A helical minibinder against bacterial GrpE

The starting design was a 90-residue minibinder that laid two helices against a largely helical surface of the bacterial protein GrpE.

Target sequence: MNDGDKISKNGEFSDEGEEITVEEETVSPMEALKKIKGKLMACEKDKMEYLSGWQRAKADMVNARREMDDEKARLAKFSEKSLVVEFLELADSFDRLFKNKESLEKIDKNWRQGIENLRSQLVGILKTRGVEGIECSGKKFDPKEHESIGEVDVDEKEKDGIVMEEMRSGYKMHGVIIRPSLVRVGKFKE

Starting binder sequence: DDDDDDDRDDRRRRIRREFRALLREIARENYELMRAIERMIRAAEEEIERDDDDDGPEKRRALRKLKDKLEEALERVKKILALIVEFLRQ

Here is the predicted structure of the unmutated complex.
């Protein structure tokens, strides 16, 4: 069975031919050309109108997003300036309460538990704001997190440059330092 | 155009509602803390007045110091609540 003849007859392709025939009209070639040019101009006008509308809608979306971001930033700044300051003052008040060990030792266990419960409530409020304390005791002095207000003489070289006392707690919010710890740093005397 | 103005007003109202809801949650948390502090202050006052035992003077003095510190914390919590009320008036 010889299939070579099929290839020769089937090897021609005419899929590049025109698939759409123009309907015949009784107009001159010049009138047909003018009609086609008119349709092309209308199509180009429509294209430009759609493009312009799309560009305007895109610009509106970008502007709306920017306006929302600006409003959120203003509200956050106002809240941070007013509320964060007052929360830090409250935390300082509780720190002073817990520093009075003599008074705490003279009251019974129920009072100490009540104070710890209040502390837990405050810690919870601070955490929902993203506020956390800076750990500084026994750490190497870091001017990004600590502010030195003095030095403490130390007898060990290993304690040189180590935070020895915390005078006021430092805090960070969402990982950003909002108030450094006030500390005294060890100074080794050779 | 009126449609653009309505959309911007709707977005502003939505952001403001979300921020106000956050402020109300903060206020609720602080109100609970305020009540807990007030309960402890009242309990301290009652124990200070009731004392008839041998270690009363020292215990009474320690409770007064504790009460004073709790009153300071209470005033700061009240200031936070007042600030939130001021924000919510706007």
């Amino acid at each position: 069975m010889n299939d070579g003849d099929k290839i020769s007859k089937n090897g021609e392709f005419s899929d590049e031919g025109e698939e759409i025939t123009v309907e015949e009209e009784t107009v001159s070639p010049m009138e047909a050309l003018k009609k086609i040019k008119g349709k092309l101009m209308a199509c180009e006008k429509d294209k430009m109108e759609y493009l312009s509308g799309w560009q305007r809608a895109k610009a509106d979306m970008v502007n709306a997003r920017r306006e929302m971001d600006d409003e959120k930033a203003r509200l956050a700044k106002f809240s941070e300036k007013s509320l964060v300051v007052e929360f830090l003052e409250l935390a300082d008040s509780f720190d002073r309460l817990f520093k009075n060990k003599e008074s705490l030792e003279k009251i019974d266990k129920n009072w100490r538990q009540g104070i710890e419960n209040l502390r837990s409530q405050l810690v919870g409020i601070l955490k929902t704001r993203g506020v956390e304390g800076i750990e500084c005791s026994g750490k190497k002095f870091d001017p990004k997190e600590h502010e030195s207000i003095g030095e403490v003489d130390v007898d060990e070289k290993e304690k040189d440059g180590i935070v020895m006392e915390e005078m006021r707690s430092g805090y960070k919010m969402h990982g950003v330092i909002i108030r450094p710890s006030l500390v005294r740093v060890g100074k080794f005397k050779e | 155009d009126d449609d653009d103005d309505d959309d911007r007003d709707d977005r502003r109202r939505r952001i403001r509602r979300e921020f106000r809801a956050l402020l109300r949650e903060i206020a609720r948390e602080n109100y609970e803390l305020m009540r807990a502090i007030e309960r402890m202050i009242r309990a301290a006052e009652e124990e200070i007045e009731r004392d008839d035992d041998d270690d009363g003077p020292e215990k009474r003095r320690a409770l007064r110091k504790l009460k004073d510190k709790l009153e300071e914390a209470l005033e700061r919590v009240k200031k936070i609540l007042a600030l939130i009320v001021e924000f919510l008036r706007q």

The binder's first helix ran from target Leu75 and Ser79, past Arg129, Ile125 and Leu118, to Trp111. Its second helix returned along target Lys106, Leu97, Phe94, Leu90 and Glu86. All structures and binding outcomes described here were computed, and none has been checked by experiment. Each mutant was built on the running best and compared with it, and every substitution was in the binder.

1. I26L replaced a first-helix isoleucine that lay against target Arg129. Predicted affinity rose, and the mutant became the running best. Leu26 kept that contact and also reached target Phe87, although binder Ala73 lost touch with target Phe94. Leucine branches farther from the backbone than isoleucine and suits a helix well, which may have helped it meet the aromatic ring.

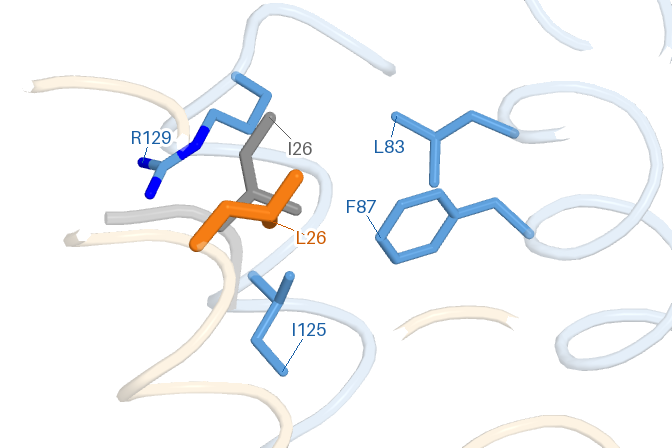
I26L near target Leu83, Phe87, Ile125 and Arg129, with the old side chain gray, the new one orange and target residues blue. These views use one predicted model apiece and draw its polar contacts as dashes; a bond that most other predictions lack is treated as absent in the text.

2. F19N, A44E and I80K were made together. In the first helix, Phe19 had touched target Leu75 and Ala44 target Trp111, while Ile80 in the second had rested on target Glu86 and Phe87. The mutant ranked far lower and was discarded. No reliable binding pose emerged. Placing charges beside two aromatic target residues was a plausible cause, but no single substitution could be blamed.

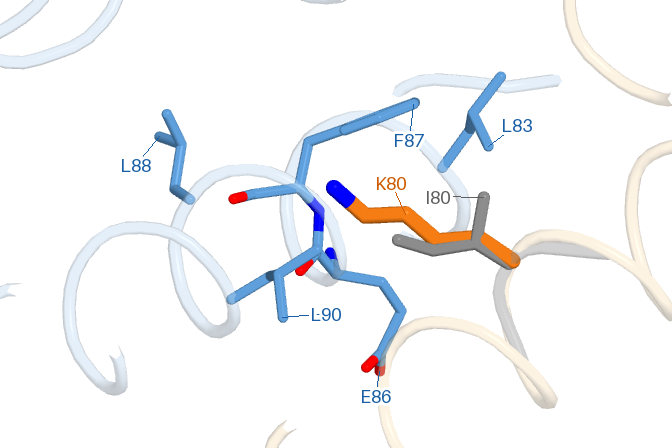
I80K, with the mutant overlaid on the earlier pose, near target Leu83, Glu86, Phe87, Leu88 and Leu90.

3. M40E changed a first-helix methionine nestled among target Trp111, Gly114, Ile115 and Leu118. Predicted affinity fell sharply, so Met40 was retained. The complex could not be modeled with confidence. This nonpolar patch probably suited a flexible, greasy side chain, whereas glutamate would have had to shed water with no positive partner to compensate.

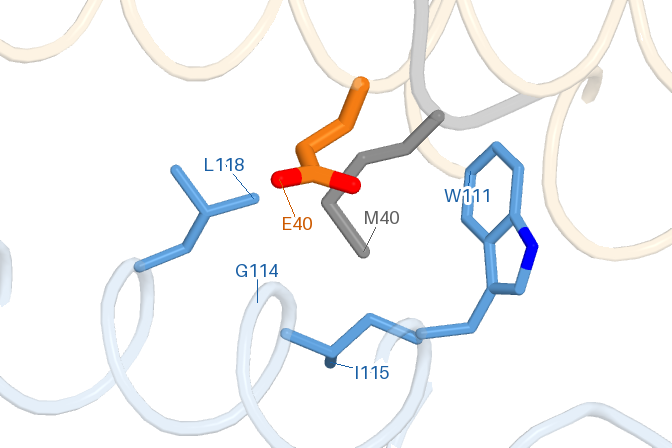
M40E among target Trp111, Gly114, Ile115 and Leu118.

4. L66I altered a second-helix leucine that contacted target Trp111 and Ile115. The mutant ranked higher and took over as the running best. Ile66 stayed on Ile115 but exchanged Trp111 for target Ile107, and binder Lys59 gained a salt bridge to target Asp108. Since the two side chains are equal in size and similarly nonpolar, the benefit likely came from shape or from the adjustments nearby.

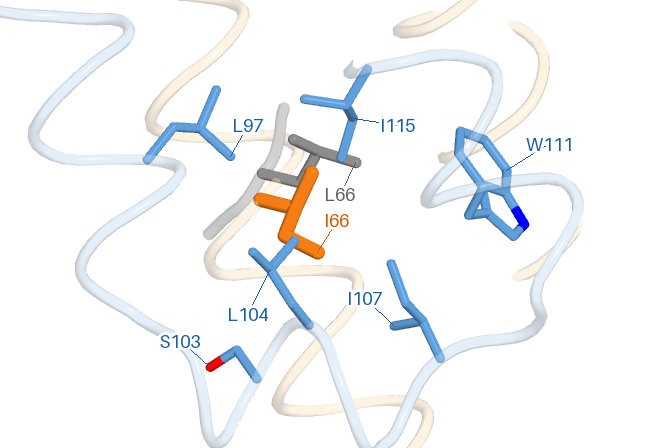
L66I with target Leu97, Ser103, Leu104, Ile107, Trp111 and Ile115.

5. L63F enlarged a second-helix residue that leaned on target Trp111. Predicted affinity was about the same, and the running best stood. Phe63 touched both Trp111 and target Ile107, but binder Glu47 lost its hydrogen bond to Trp111 and the salt bridge from binder Lys59 disappeared. The added packing and the lost polar contacts may have canceled out.

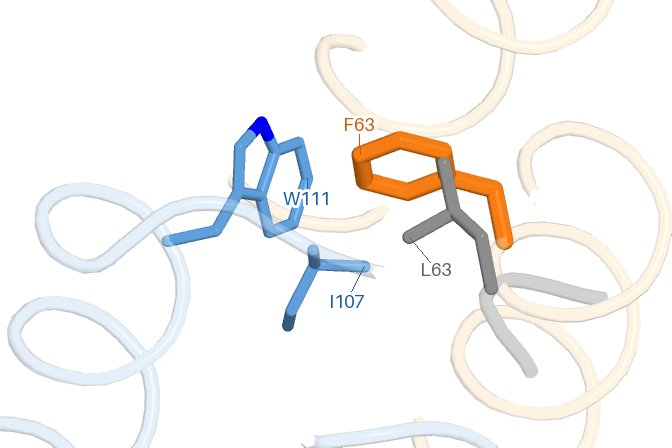
L63F beside target Ile107 and Trp111.

6. R8A removed an arginine, early in the first helix, that formed a salt bridge with target Glu67. The ranking hardly moved, and Arg8 stayed. Ala8 made no consistent contact with the target. The bridge was apparently dispensable, as ion pairs at the wet edge of an interface often are.

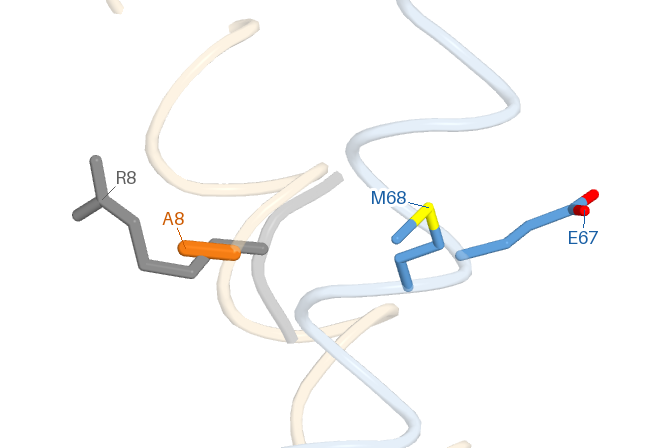
R8A near target Glu67 and Met68.

7. F19R exchanged the first-helix phenylalanine, then resting on target Ser79, for arginine. Predicted affinity rose, and the substitution was carried forward. Arg19 only grazed Ser79, so its contacts did not explain the gain. One possibility was that this peripheral site suited a long, charged side chain better than a poorly buried ring.

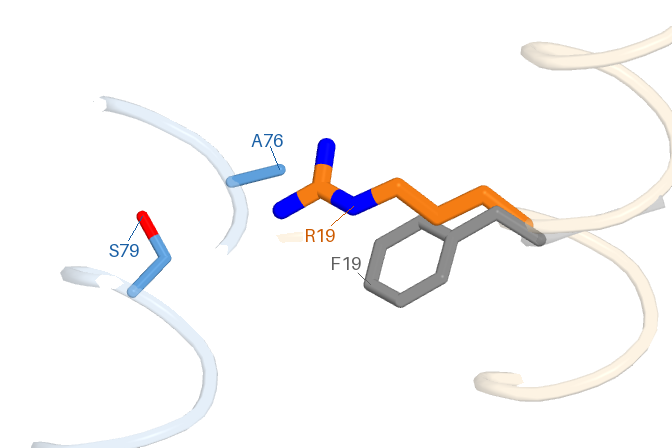
F19R near target Ala76 and Ser79, with the previous binder overlaid on the new pose.

8. I80V trimmed the second-helix isoleucine that sat against target Glu86, Phe87 and Leu90. The mutant ranked about level with the running best and was not kept. Val80 held on to Glu86 and Phe87 but no longer reached Leu90. A slightly smaller nonpolar side chain seemed sufficient to cover this site.

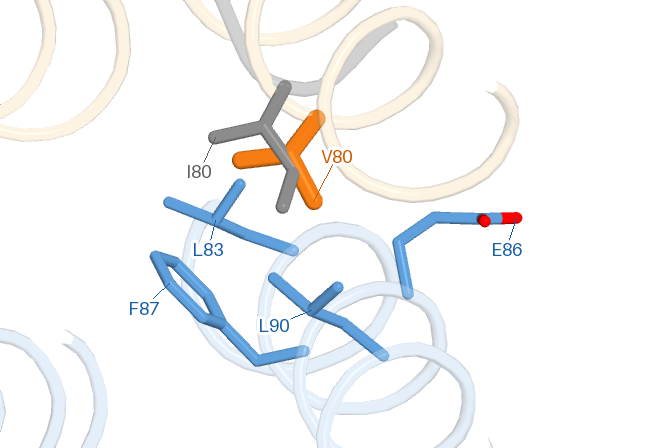
I80V against target Leu83, Glu86, Phe87 and Leu90.

9. L63F, K69H and A73I were combined along the second helix. Leu63 had touched target Ile107 and Trp111, Lys69 target Leu97, and Ala73 target Phe94. This mutant ranked higher, and all three substitutions entered the running best. Phe63 kept the same partners. His69 lay against target Arg96 and Leu97 and hydrogen-bonded to target Asn100, while Ile73 spread across target Leu90, Ser93 and Phe94. Binder Glu72 also gained a hydrogen bond to Ser93. Isoleucine plausibly filled space that alanine had left empty, and a mostly neutral histidine may have suited the neighborhood of Arg96 better than lysine. L63F alone had made little difference in an earlier background, which pointed toward the other two substitutions without separating their effects.

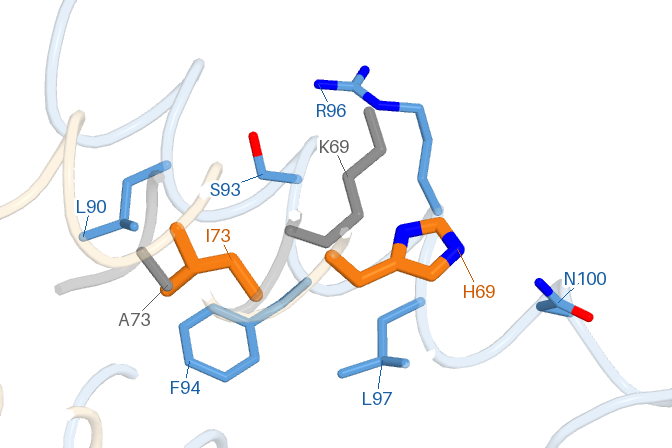
A73I and K69H with target Leu90, Ser93, Phe94, Arg96, Leu97 and Asn100.

10. L22F put an aromatic ring in place of a first-helix leucine that touched target Lys77. Predicted affinity was essentially unchanged, and Leu22 remained. Phe22 reached target Phe78 and Arg129 as well as Lys77. The wider contact brought no evident benefit, suggesting that packing here contributed little.

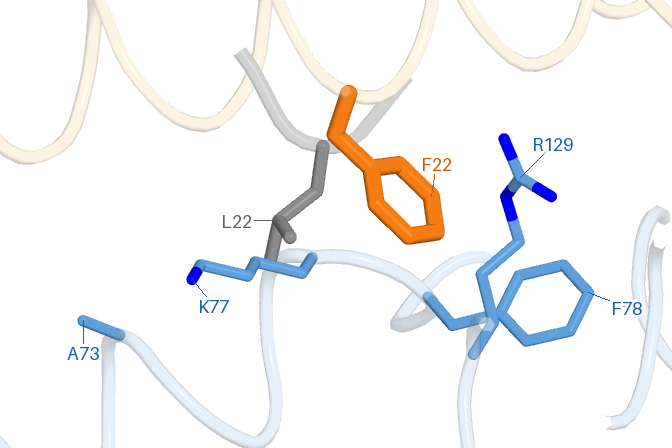
L22F near target Ala73, Lys77, Phe78 and Arg129.

11. L22K gave the same position, where leucine met target Lys77, a positive charge. The mutant ranked neither higher nor lower to any clear degree and was set aside. Lys22 merely brushed target Arg129, while binder Arg12 picked up a salt bridge to target Asp69. Tolerance of both phenylalanine and lysine implied a permissive, probably exposed position.

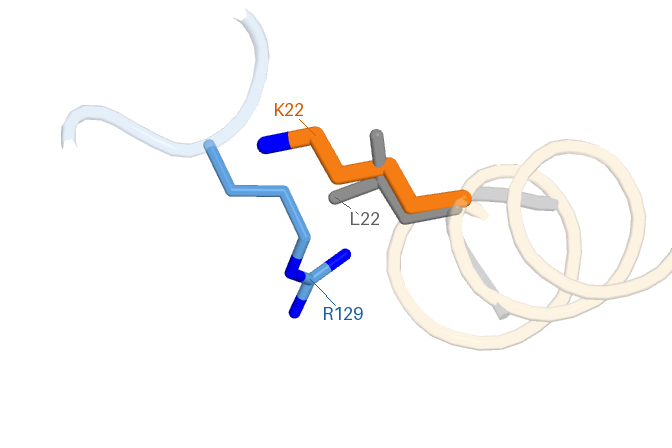
L22K near target Arg129, with the previous binder overlaid on the new pose.

12. E58Q neutralized a second-helix glutamate that lay against target Lys106 and formed a salt bridge with it. With predicted affinity holding steady, the running best was unchanged. Gln58 preserved the packing without the ion pair, so the charge appeared to add little.

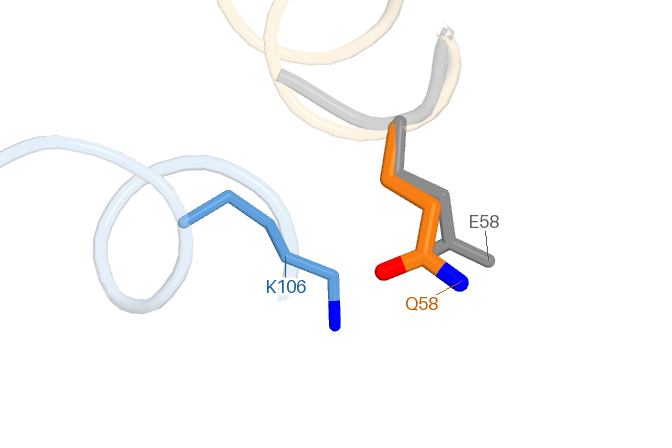
E58Q beside target Lys106, with the previous binder overlaid on the new pose.

13. F87K replaced the binder's Phe87, which contacted target Glu80 and Leu83 near the end of the second helix. The ranking was much the same, and the phenylalanine was kept. Lys87 still touched target Leu83 and formed a hydrogen bond to the backbone of target Ser79. Its carbon chain and amino group may together have made up for the ring.

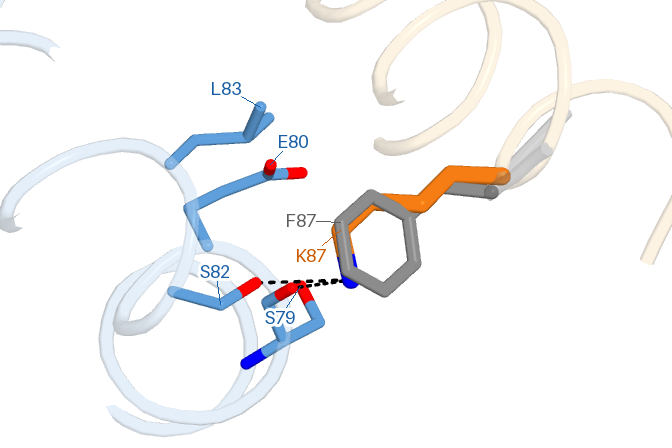
F87K near target Ser79, Glu80, Ser82 and Leu83.

14. K65R swapped a second-helix lysine that only skimmed target Asn100, Glu102 and Ser103. No real change in predicted affinity followed, and the substitution was dropped. Arg65 was similarly loose against Asn100 and Ser103. The position probably lay too far toward solvent for the choice of basic residue to matter.

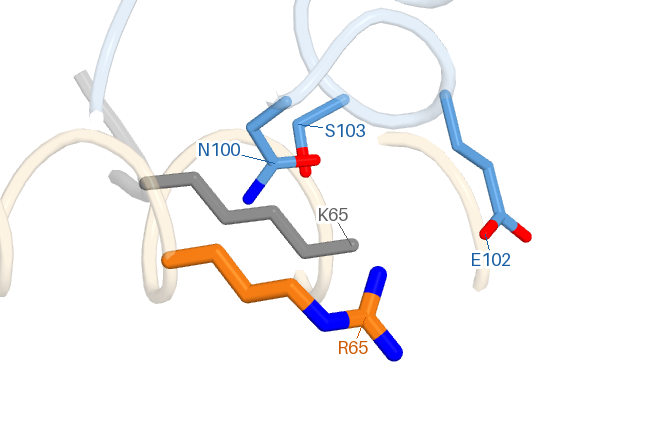
K65R near target Asn100, Glu102 and Ser103.

15. A43T added bulk and a hydroxyl group to a first-helix alanine that touched target Trp111. The mutant ranked alongside the running best without replacing it. Thr43 maintained the contact, and binder Leu70 packed on Trp111 while binder Glu47 ceased to. There seemed to be room for a modestly larger residue but no reward for it.

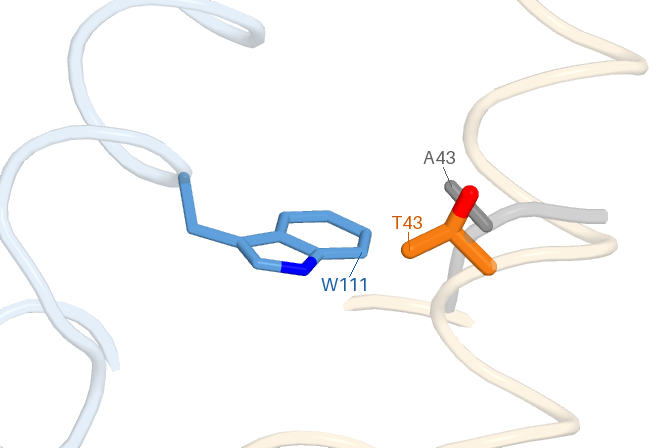
A43T beside target Trp111.

16. A43P introduced proline at the same alanine next to target Trp111. Predicted affinity again stayed about where it was, and Ala43 was retained. Pro43 touched the tryptophan, while binder Glu47 lost its packing there. Any of these compact side chains apparently served, although proline usually strains a helix and the ranking may not have reflected that cost.

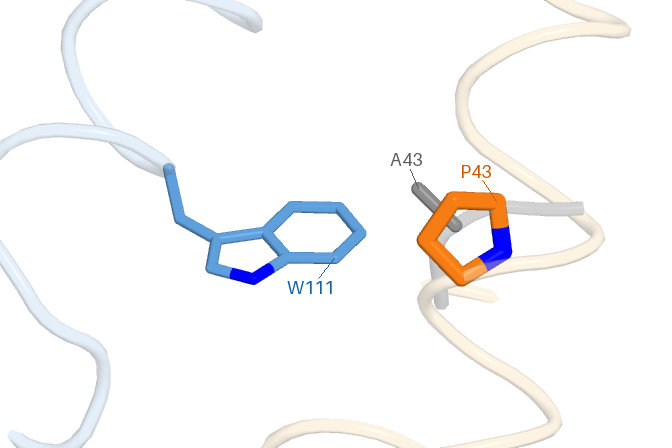
A43P beside target Trp111.

The best design overall was mutant 9, which carried F19R, I26L, L63F, L66I, K69H and A73I. It ranked far higher than the start, and its interface was predicted with confidence. In its final model, binder Arg19 formed a salt bridge with target Glu80, a pairing not seen when that substitution was first made.

Final binder sequence: DDDDDDDRDDRRRRIRRERRALLRELARENYELMRAIERMIRAAEEEIERDDDDDGPEKRRAFRKIKDHLEEILERVKKILALIVEFLRQ

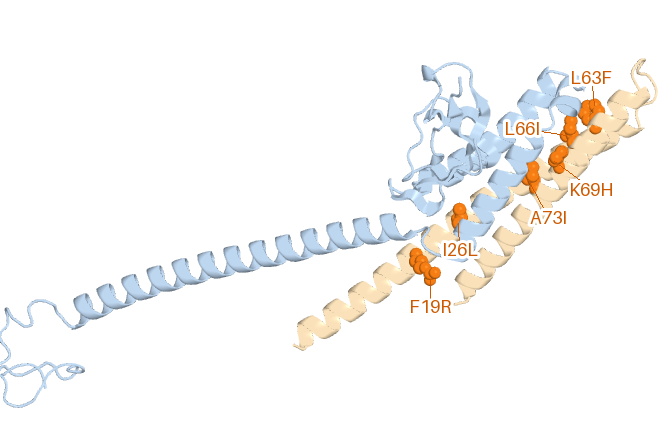
The whole final complex, with the target pale blue, the binder pale orange and side chains that differ from the start as orange spheres.

The predictions favored a binder that covered GrpE's nonpolar patches with well-fitted hydrophobic side chains. Around target Trp111, Ile107, Ile115 and Leu118, this meant methionine at binder position 40, isoleucine at 66, and leucine or phenylalanine at 63. Around target Phe87, Leu90 and Phe94, it meant leucine at binder position 26 and isoleucine or valine at 80. Isoleucine at 73 and a hydrogen-bonding histidine at 69 were favored as part of a combination, and arginine was preferred to phenylalanine at the peripheral position 19.

Binder positions 8, 22, 43, 58, 65 and 87 accepted the alternatives tried, and neither extra packing at 22 nor the salt bridges from 8 and 58 mattered much to predicted affinity. The main thing to avoid was charge within the nonpolar contact surface, most clearly glutamate at position 40 and possibly also glutamate at 44 or lysine at 80.